# Mutating a minibinder against NEDD1

NEDD1 is a protein that helps recruit the γ-tubulin ring complex to centrosomes, and the sequence used here may be one domain of it. Its site consists of β-strands and adjoining loops, with a mix of hydrophobic, polar and charged side chains.

Target sequence: TGAAMQESIRFASSGDDIKIWDSSSLTVVEQFNPHTPTHPVSSLCWASNNRYLATASAAGDKIVVLSCKSKPVPLFDIAEGAKQTCVSLNSSSSYIVSGGLDNTVNIWDLKSRKVYRSLKDHKDEVTCVTYNWNDCYIASGSLSGEIILHSVTTNLSSAPFGYGSRQ

Starting 75-residue minibinder: MSRRRRRRGSRSLVIVITRNRVTLTYRYGDFLVAMNEAIPPDATAEEIERIIDRMLRGERAALREYLRERRRKRR

Structure prediction before any mutation:
């Protein structure tokens, strides 16, 4: 049977470059730097199913999506030149939210690899983004301390001035 | 509710448990670790605890390797 199909659980770390680890043996199975020329990796996010890993660098050069279905390899790039330095994947792995140096929060459709929505509510560099656990909201934070919640379920472009600032 | 605090040199460990997944995110300065594991449908609390313990052992191993590499580069 195929029951012995490897389910080697892997995790990712970054310092100078990205390492993919086998959790059971605690050995590095792959090591690479997806952001050439190299700047520090600023953000790592696994897909919920462990089949993809998204990475961004402090330079905001691009977001790299790695396939981790078997041997971890770079699969494709998105957001080239878009100055996005932080990333998060939604629970279904169909969208990536990103933020960065241009004060913009972007939602990217992974299938088409194109921006689905662009949210320009922040007045300063976006330093963190995340979907909540059920994908109904995106939270974003900026360097100056702004925190904005954007409702995904209502799909309103003006909703994310802050929690409760809806029309 | 969670306030995002991103500081150079800061250290944070976040573990999130949902119905079907455990995620771990660790940051120490420029060093990052990201982990995500499934929780079996009938997992007991003991089984979830073992998943978390394995994740923590992995995080510590990766941090140890990062710190070793940093020392070597400075020499």
């Amino acid at each position: 049977t195929g029951a012995a199909m490897q389910e080697s659980i892997r995790f990712a770390s970054s310092g100078d470059d990205i390492k993919i680890w086998d959790s059971s043996s605690l050995t590095v199975v792959e090591q690479f730097n997806p952001h050439t020329p190299t700047h520090p990796v600023s953000s790592l996010c696994w897909a919920s199913n462990n089949r993809y890993l998204a990475t961004a660098s402090a330079a905001g050069d691009k977001i790299v999506v790695l396939s981790c279905k078997s041997k971890p390899v770079p699969l494709f790039d998105i957001a080239e030149g878009a100055k996005q330095t932080c990333v998060s994947l939604n629970s279904s792995s169909s969208y990536i939210v990103s933020g960065g140096l241009d004060n913009t929060v972007n939602i990217w459709d992974l299938k088409s690899r194109k921006v689905y929505r662009s949210l320009k509510d922040h007045k300063d560099e976006v330093t963190c983004v995340t979907y909540n656990w059920n994908d109904c909201y995106i939270a974003s934070g900026s360097l100056s301390g702004e925190i904005i919640l954007h409702s995904v379920t209502t799909n309103l472009s003006s909703a994310p001035f802050g929690y409760g600032s809806r029309q | 509710m969670s306030r995002r605090r991103r500081r150079r040199g800061s250290r944070s460990l976040v573990i999130v448990i949902t119905r079907n997944r455990v995620t771990l995110t660790y940051r120490y300065g420029d060093f990052l670790v990201a982990m995500n594991e499934a929780i079996p449908p009938d997992a007991t609390a003991e089984e979830i605890e073992r998943i978390i313990d394995r994740m923590l052992r992995g995080e510590r191993a990766a941090l140890r390797e990062y710190l070793r590499e940093r020392r070597r580069k400075r020499r």

All structures and effects on binding are a model's predictions, not measurements.

The binder's fourth strand makes backbone hydrogen bonds with target A12 and S14, while its helix lies against target F11 and W21. Each round mutates the template, the best binder so far, and is compared with it.

## Round 1: M1→G

Binder M1 lies in a loop and has no lasting contact with the target. Changing it to glycine is predicted to be neutral. G1 makes no contact either, and the template stays.

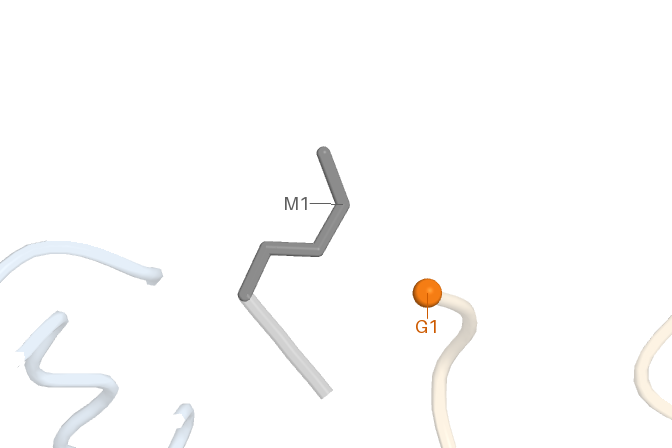
M1→G, with the old binder overlaid on the new pose and no target residue near enough to draw; close-ups show old side chains gray, new ones orange and target residues blue. These views use one predicted model apiece and draw its polar contacts as dashes; the text goes by what most predictions agree on, which may be fewer bonds.

## Round 2: F31→L and A34→M

Both sit on the fourth strand. F31 rests on target S13, while A34 touches target L44 and hydrogen-bonds through its backbone to A12 and W46. The pair ranks far lower. L31 only grazes target S13 and S14, and M34 reaches C45 but loses the W46 bond. Either lost aromatic packing or crowding at position 34 could be responsible.

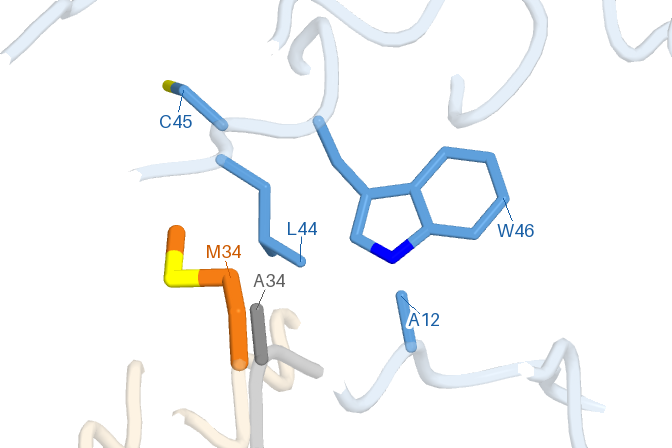
A34→M beside target A12, L44, C45 and W46.

## Round 3: D30→K and R54→Y

D30, in a loop, brushes target S14, G15 and V41. R54, on the helix, grazes target I9 and S23. Together the mutations are expected to enhance affinity, and this design becomes the template.

K30 forms a salt bridge with target D16, and Y54 lies against target S23, hydrogen-bonding to the backbone of S23 and S24. The pose shifts: binder A61 meets target L26 and binder E65 pairs with target K19, while binder E37 leaves target I9. Reversing a negative charge near D16 and anchoring the helix are both plausible gains, but their shares cannot be separated.

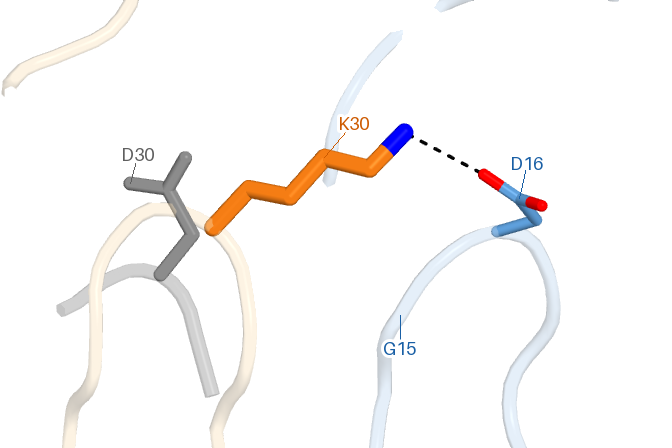
D30→K beside target G15 and D16.

## Round 4: M55→Y

M55, on the helix, has no steady contact with the target. Tyrosine here is predicted to be strongly deleterious. Y55 does touch target I9 and F11, so the contacts do not explain the drop. Perhaps the rigid ring fits poorly where flexible methionine helps seat the helix.

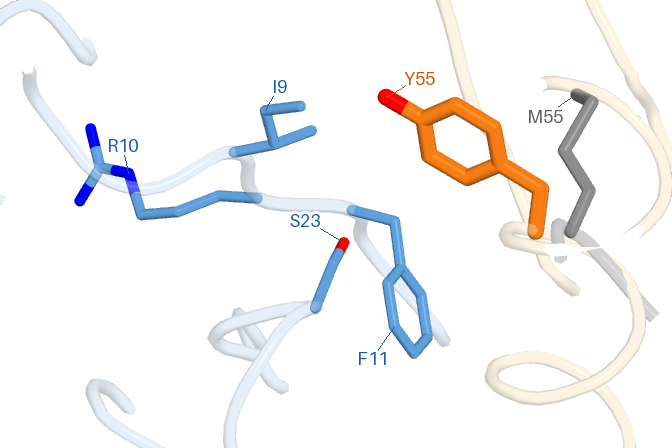
M55→Y near target I9, R10, F11 and S23.

## Round 5: N36→Q and M55→Y

N36, on the fourth strand, rests on target W46 and hydrogen-bonds to N50 and the backbone of A47 and S48. M55 makes no contact. This combination ranks far below the template. The pose shifts, and the longer Q36 loses target W46 and S48, while Y55 finds no lasting partner. Since M55→Y alone causes a large drop, glutamine's effect is unclear.

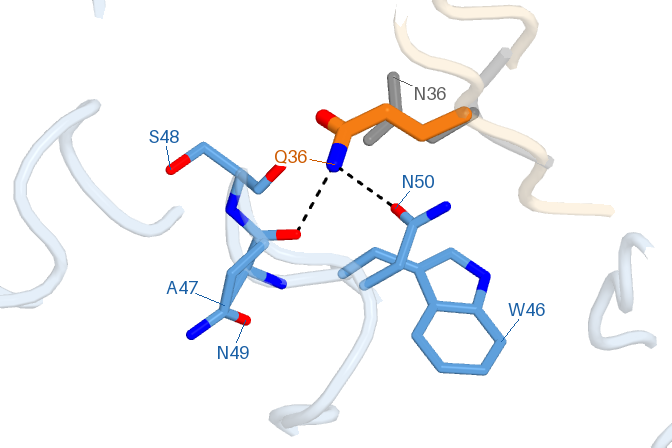
N36→Q beside target W46, A47, S48, N49 and N50.

## Round 6: L32→H and M55→Y

L32, on the fourth strand, pairs its backbone with target S14 and covers V41, S42, S43 and L44. M55 again starts without contacts. A large loss of affinity is expected. The model cannot place this binder with confidence, so no new contacts can be interpreted.

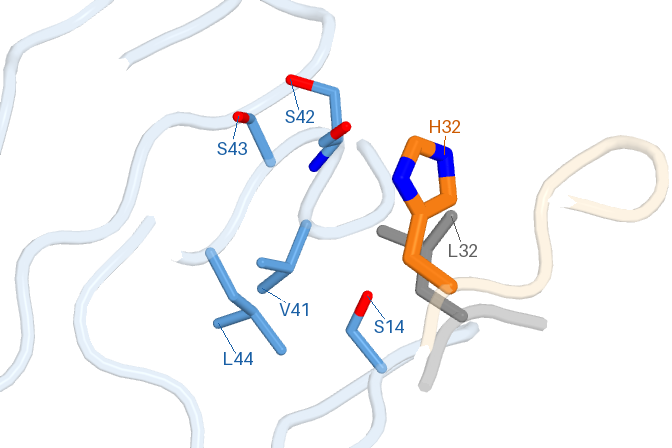
L32→H with target S14, V41, S42, S43 and L44.

## Round 7: R21→A and A34→L

R21, on the third strand, hydrogen-bonds to the backbone of target S48. A34 bonds to target A12 and W46 and touches L44. The pair is expected to hurt badly.

A21 loses the bond. L34 contacts target L44, C45 and W46 but, like methionine, gives up the W46 hydrogen bond. The pose shifts, pulling binder L32 off target V41 and S42. Bulk at position 34 may displace the strand, though the missing arginine could also matter.

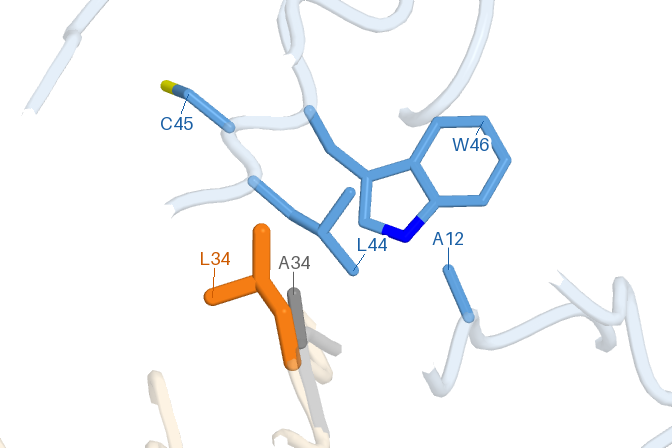
A34→L beside target A12, L44, C45 and W46.

## Round 8: I51→L

I51 is a helix residue with no persistent target contact. Leucine ranks about the same, and the template is unchanged. L51 also stays off the interface, where a swap between similar hydrophobic side chains probably matters little.

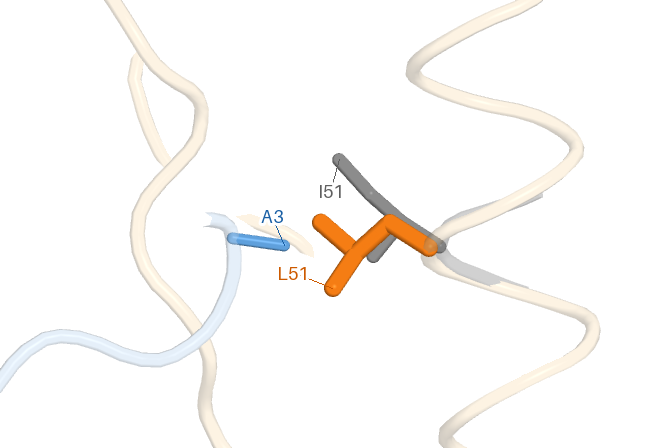
I51→L with target A3.

## Round 9: R27→F and A34→S

In the template, R27 on the third strand hydrogen-bonds to the backbone of target S42, and A34 contacts target A12, L44 and W46. The double mutant is predicted to be deleterious. S34 keeps all of alanine's contacts, whereas F27, whose side chain cannot donate a hydrogen bond, has none. That points tentatively to the lost arginine, although a hydroxyl beside target L44 may also be unfavorable.

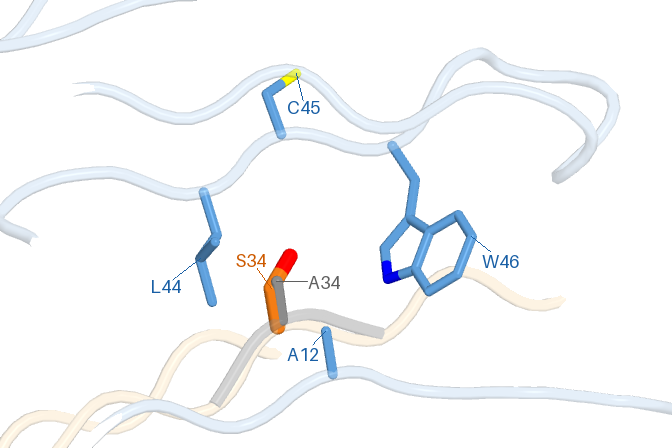
A34→S beside target A12, L44, C45 and W46.

## Round 10: L32→H and N36→Q

L32 pairs with target S14 and covers V41 through L44, while N36 engages target W46, A47, S48 and N50. Mutating both is expected to reduce affinity sharply. H32 adds hydrogen bonds to target S14, V41 and S42 but packs only against S42, and Q36 loses target S48. The new polar contacts apparently do not make up for what is lost.

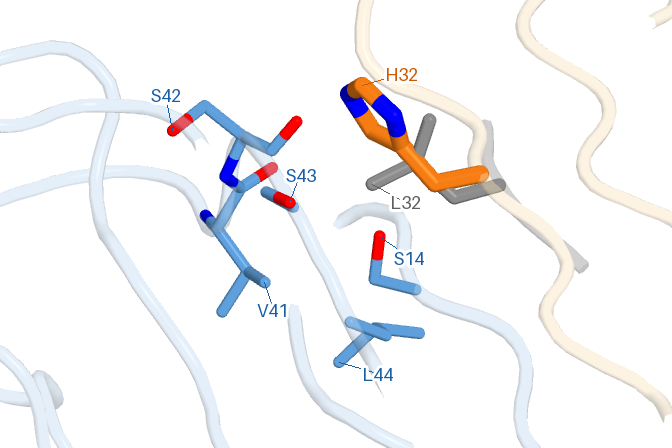
L32→H beside target S14, V41, S42, S43 and L44.

## Round 11: A34→G and A61→F

A34 touches target L44 and bonds to A12 and W46, while A61, on the helix, touches target L26. The result ranks lower. G34 keeps its backbone bonds but loses L44. F61 reaches target W21 as well as L26, and binder N36 loses hydrogen bonds to target S48 and N50. Glycine may loosen the strand, or the new ring may unseat the helix.

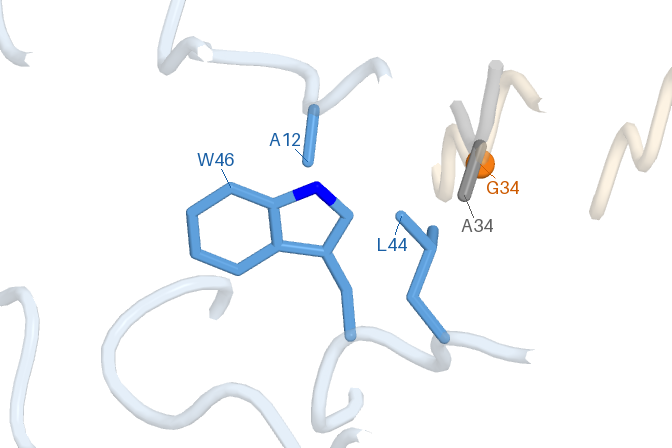
A34→G beside target A12, L44 and W46.

## Round 12: R3→V

R3, on the first strand, has no lasting target contact. Valine is predicted to be beneficial, and this design becomes the template. V3 makes no contact either, though binder E37 returns to target I9. The effect is probably indirect: valine favors β-strands and removes one charge from a run of arginines, which may steady the fold.

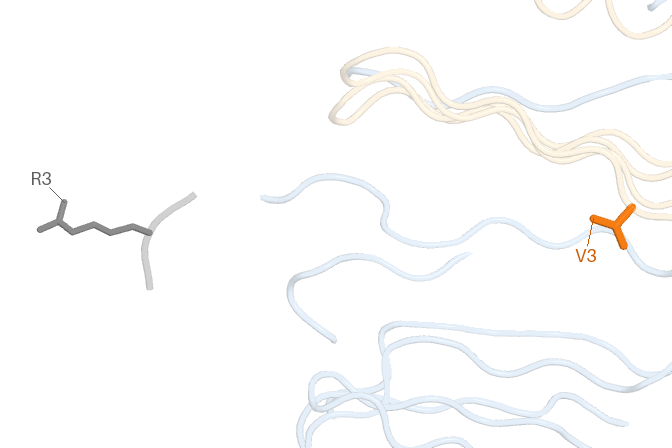
R3→V, with the old binder overlaid on the new pose and no target residue near enough to draw.

## Round 13: L32→H

L32 still pairs with target S14 and covers V41 through L44. Histidine alone ranks far lower. H32 keeps the pairing and adds hydrogen bonds to target S14 and S42, but no longer packs against V41 or L44. Binder N36 also loses its packing on target W46. A polar ring seems a poor substitute for leucine on this partly hydrophobic patch.

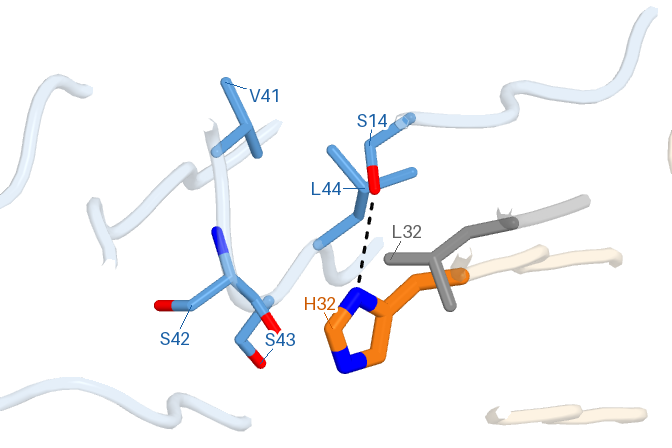
L32→H alone, beside target S14, V41, S42, S43 and L44.

## Round 14: R5→V and M55→Y

Neither R5, on the first strand, nor M55 has a steady target contact. The pair is predicted to be strongly deleterious. V5 only grazes target I147 and Y55 grazes target I9, while binder N36 loses hydrogen bonds to target S48 and N50. Tyrosine is the likelier cause, given round 4, so valine cannot be judged.

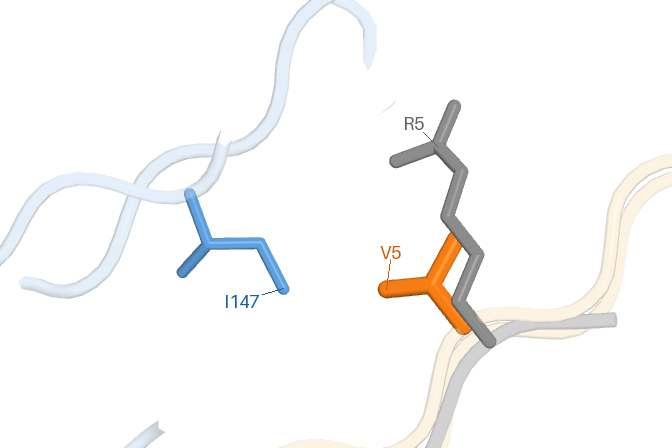
R5→V near target I147, with the old binder overlaid on the new pose.

## Round 15: T18→M and L32→H

T18, in a loop, has no regular partner on the target, while L32 pairs with target S14 and covers V41 through L44. These mutations are expected to hurt. M18 reaches target W133, and H32 again trades packing on V41 and L44 for hydrogen bonds. The drop is smaller than with L32→H alone, so methionine against tryptophan may offset part of the cost.

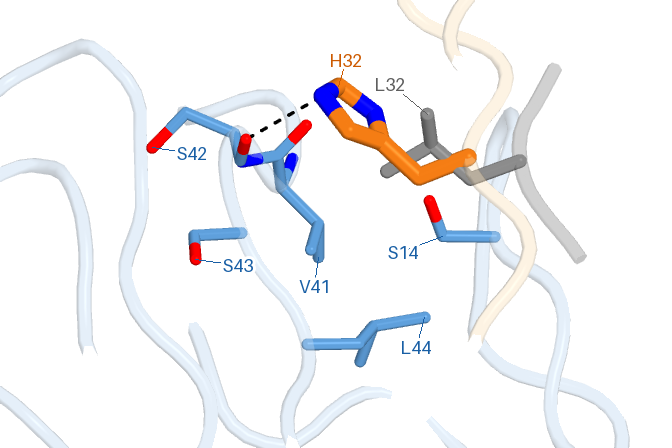
L32→H in the double mutant, beside target S14, V41, S42, S43 and L44.

## Round 16: M55→Y

M55 has no steady target contact in the current template either. With tyrosine, predicted affinity falls steeply. Y55 touches target F11, but binder N36 loses hydrogen bonds to target S48 and N50, and binder E65 loses its salt bridge to target K19. The ring may disturb how the helix and strand sit together.

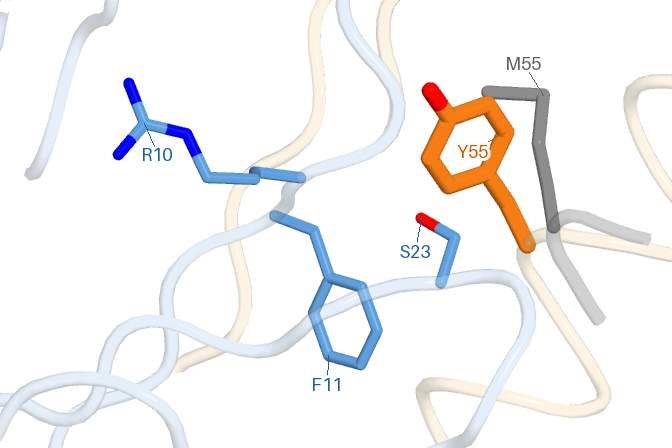
M55→Y near target R10, F11 and S23.

## The final design

The best design comes from round 12 and carries R3→V, D30→K and R54→Y. It ranks higher than the start, with a confidently predicted interface.

Final sequence: MSVRRRRRGSRSLVIVITRNRVTLTYRYGKFLVAMNEAIPPDATAEEIERIIDYMLRGERAALREYLRERRRKRR

In this model, binder K30 rests on target P40, so its earlier salt bridge to D16 may not be essential. Binder R19 lies against target W133.

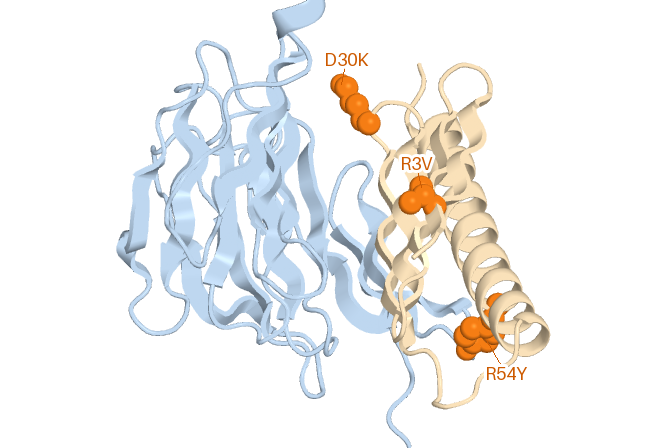
The final complex, with the target pale blue, the binder pale orange and side chains that differ from the start as orange spheres.

## What NEDD1 wants from a binder

The predictions favor a strand whose backbone pairs with target A12 and S14 through binder positions 34 and 32. Position 32 prefers hydrophobic leucine, covering target V41 and L44, over histidine. Position 34 appears to suit small alanine, and position 36 asparagine, which fits the target's A47–N50 loop, although both were changed only alongside other residues. Binder V33 and M35 cover target F11, while arginines at 21 and 27 can bond to the target backbone.

Along the helix, the favored design places Y54 against target S23 and S24, and alanines at 61 and 62 against target L26, F11 and W21. Binder E65 and E69 pair with target K19, and binder K73 with target D16. Lysine at 30 is favored together with Y54, and valine at 3 is predicted to help from outside the interface.

The predictions argue most clearly against tyrosine at 55 and histidine at 32, and more tentatively against bulk at 34. A new contact is not enough if the mutation costs the packing and hydrogen bonds that already hold the strand in place.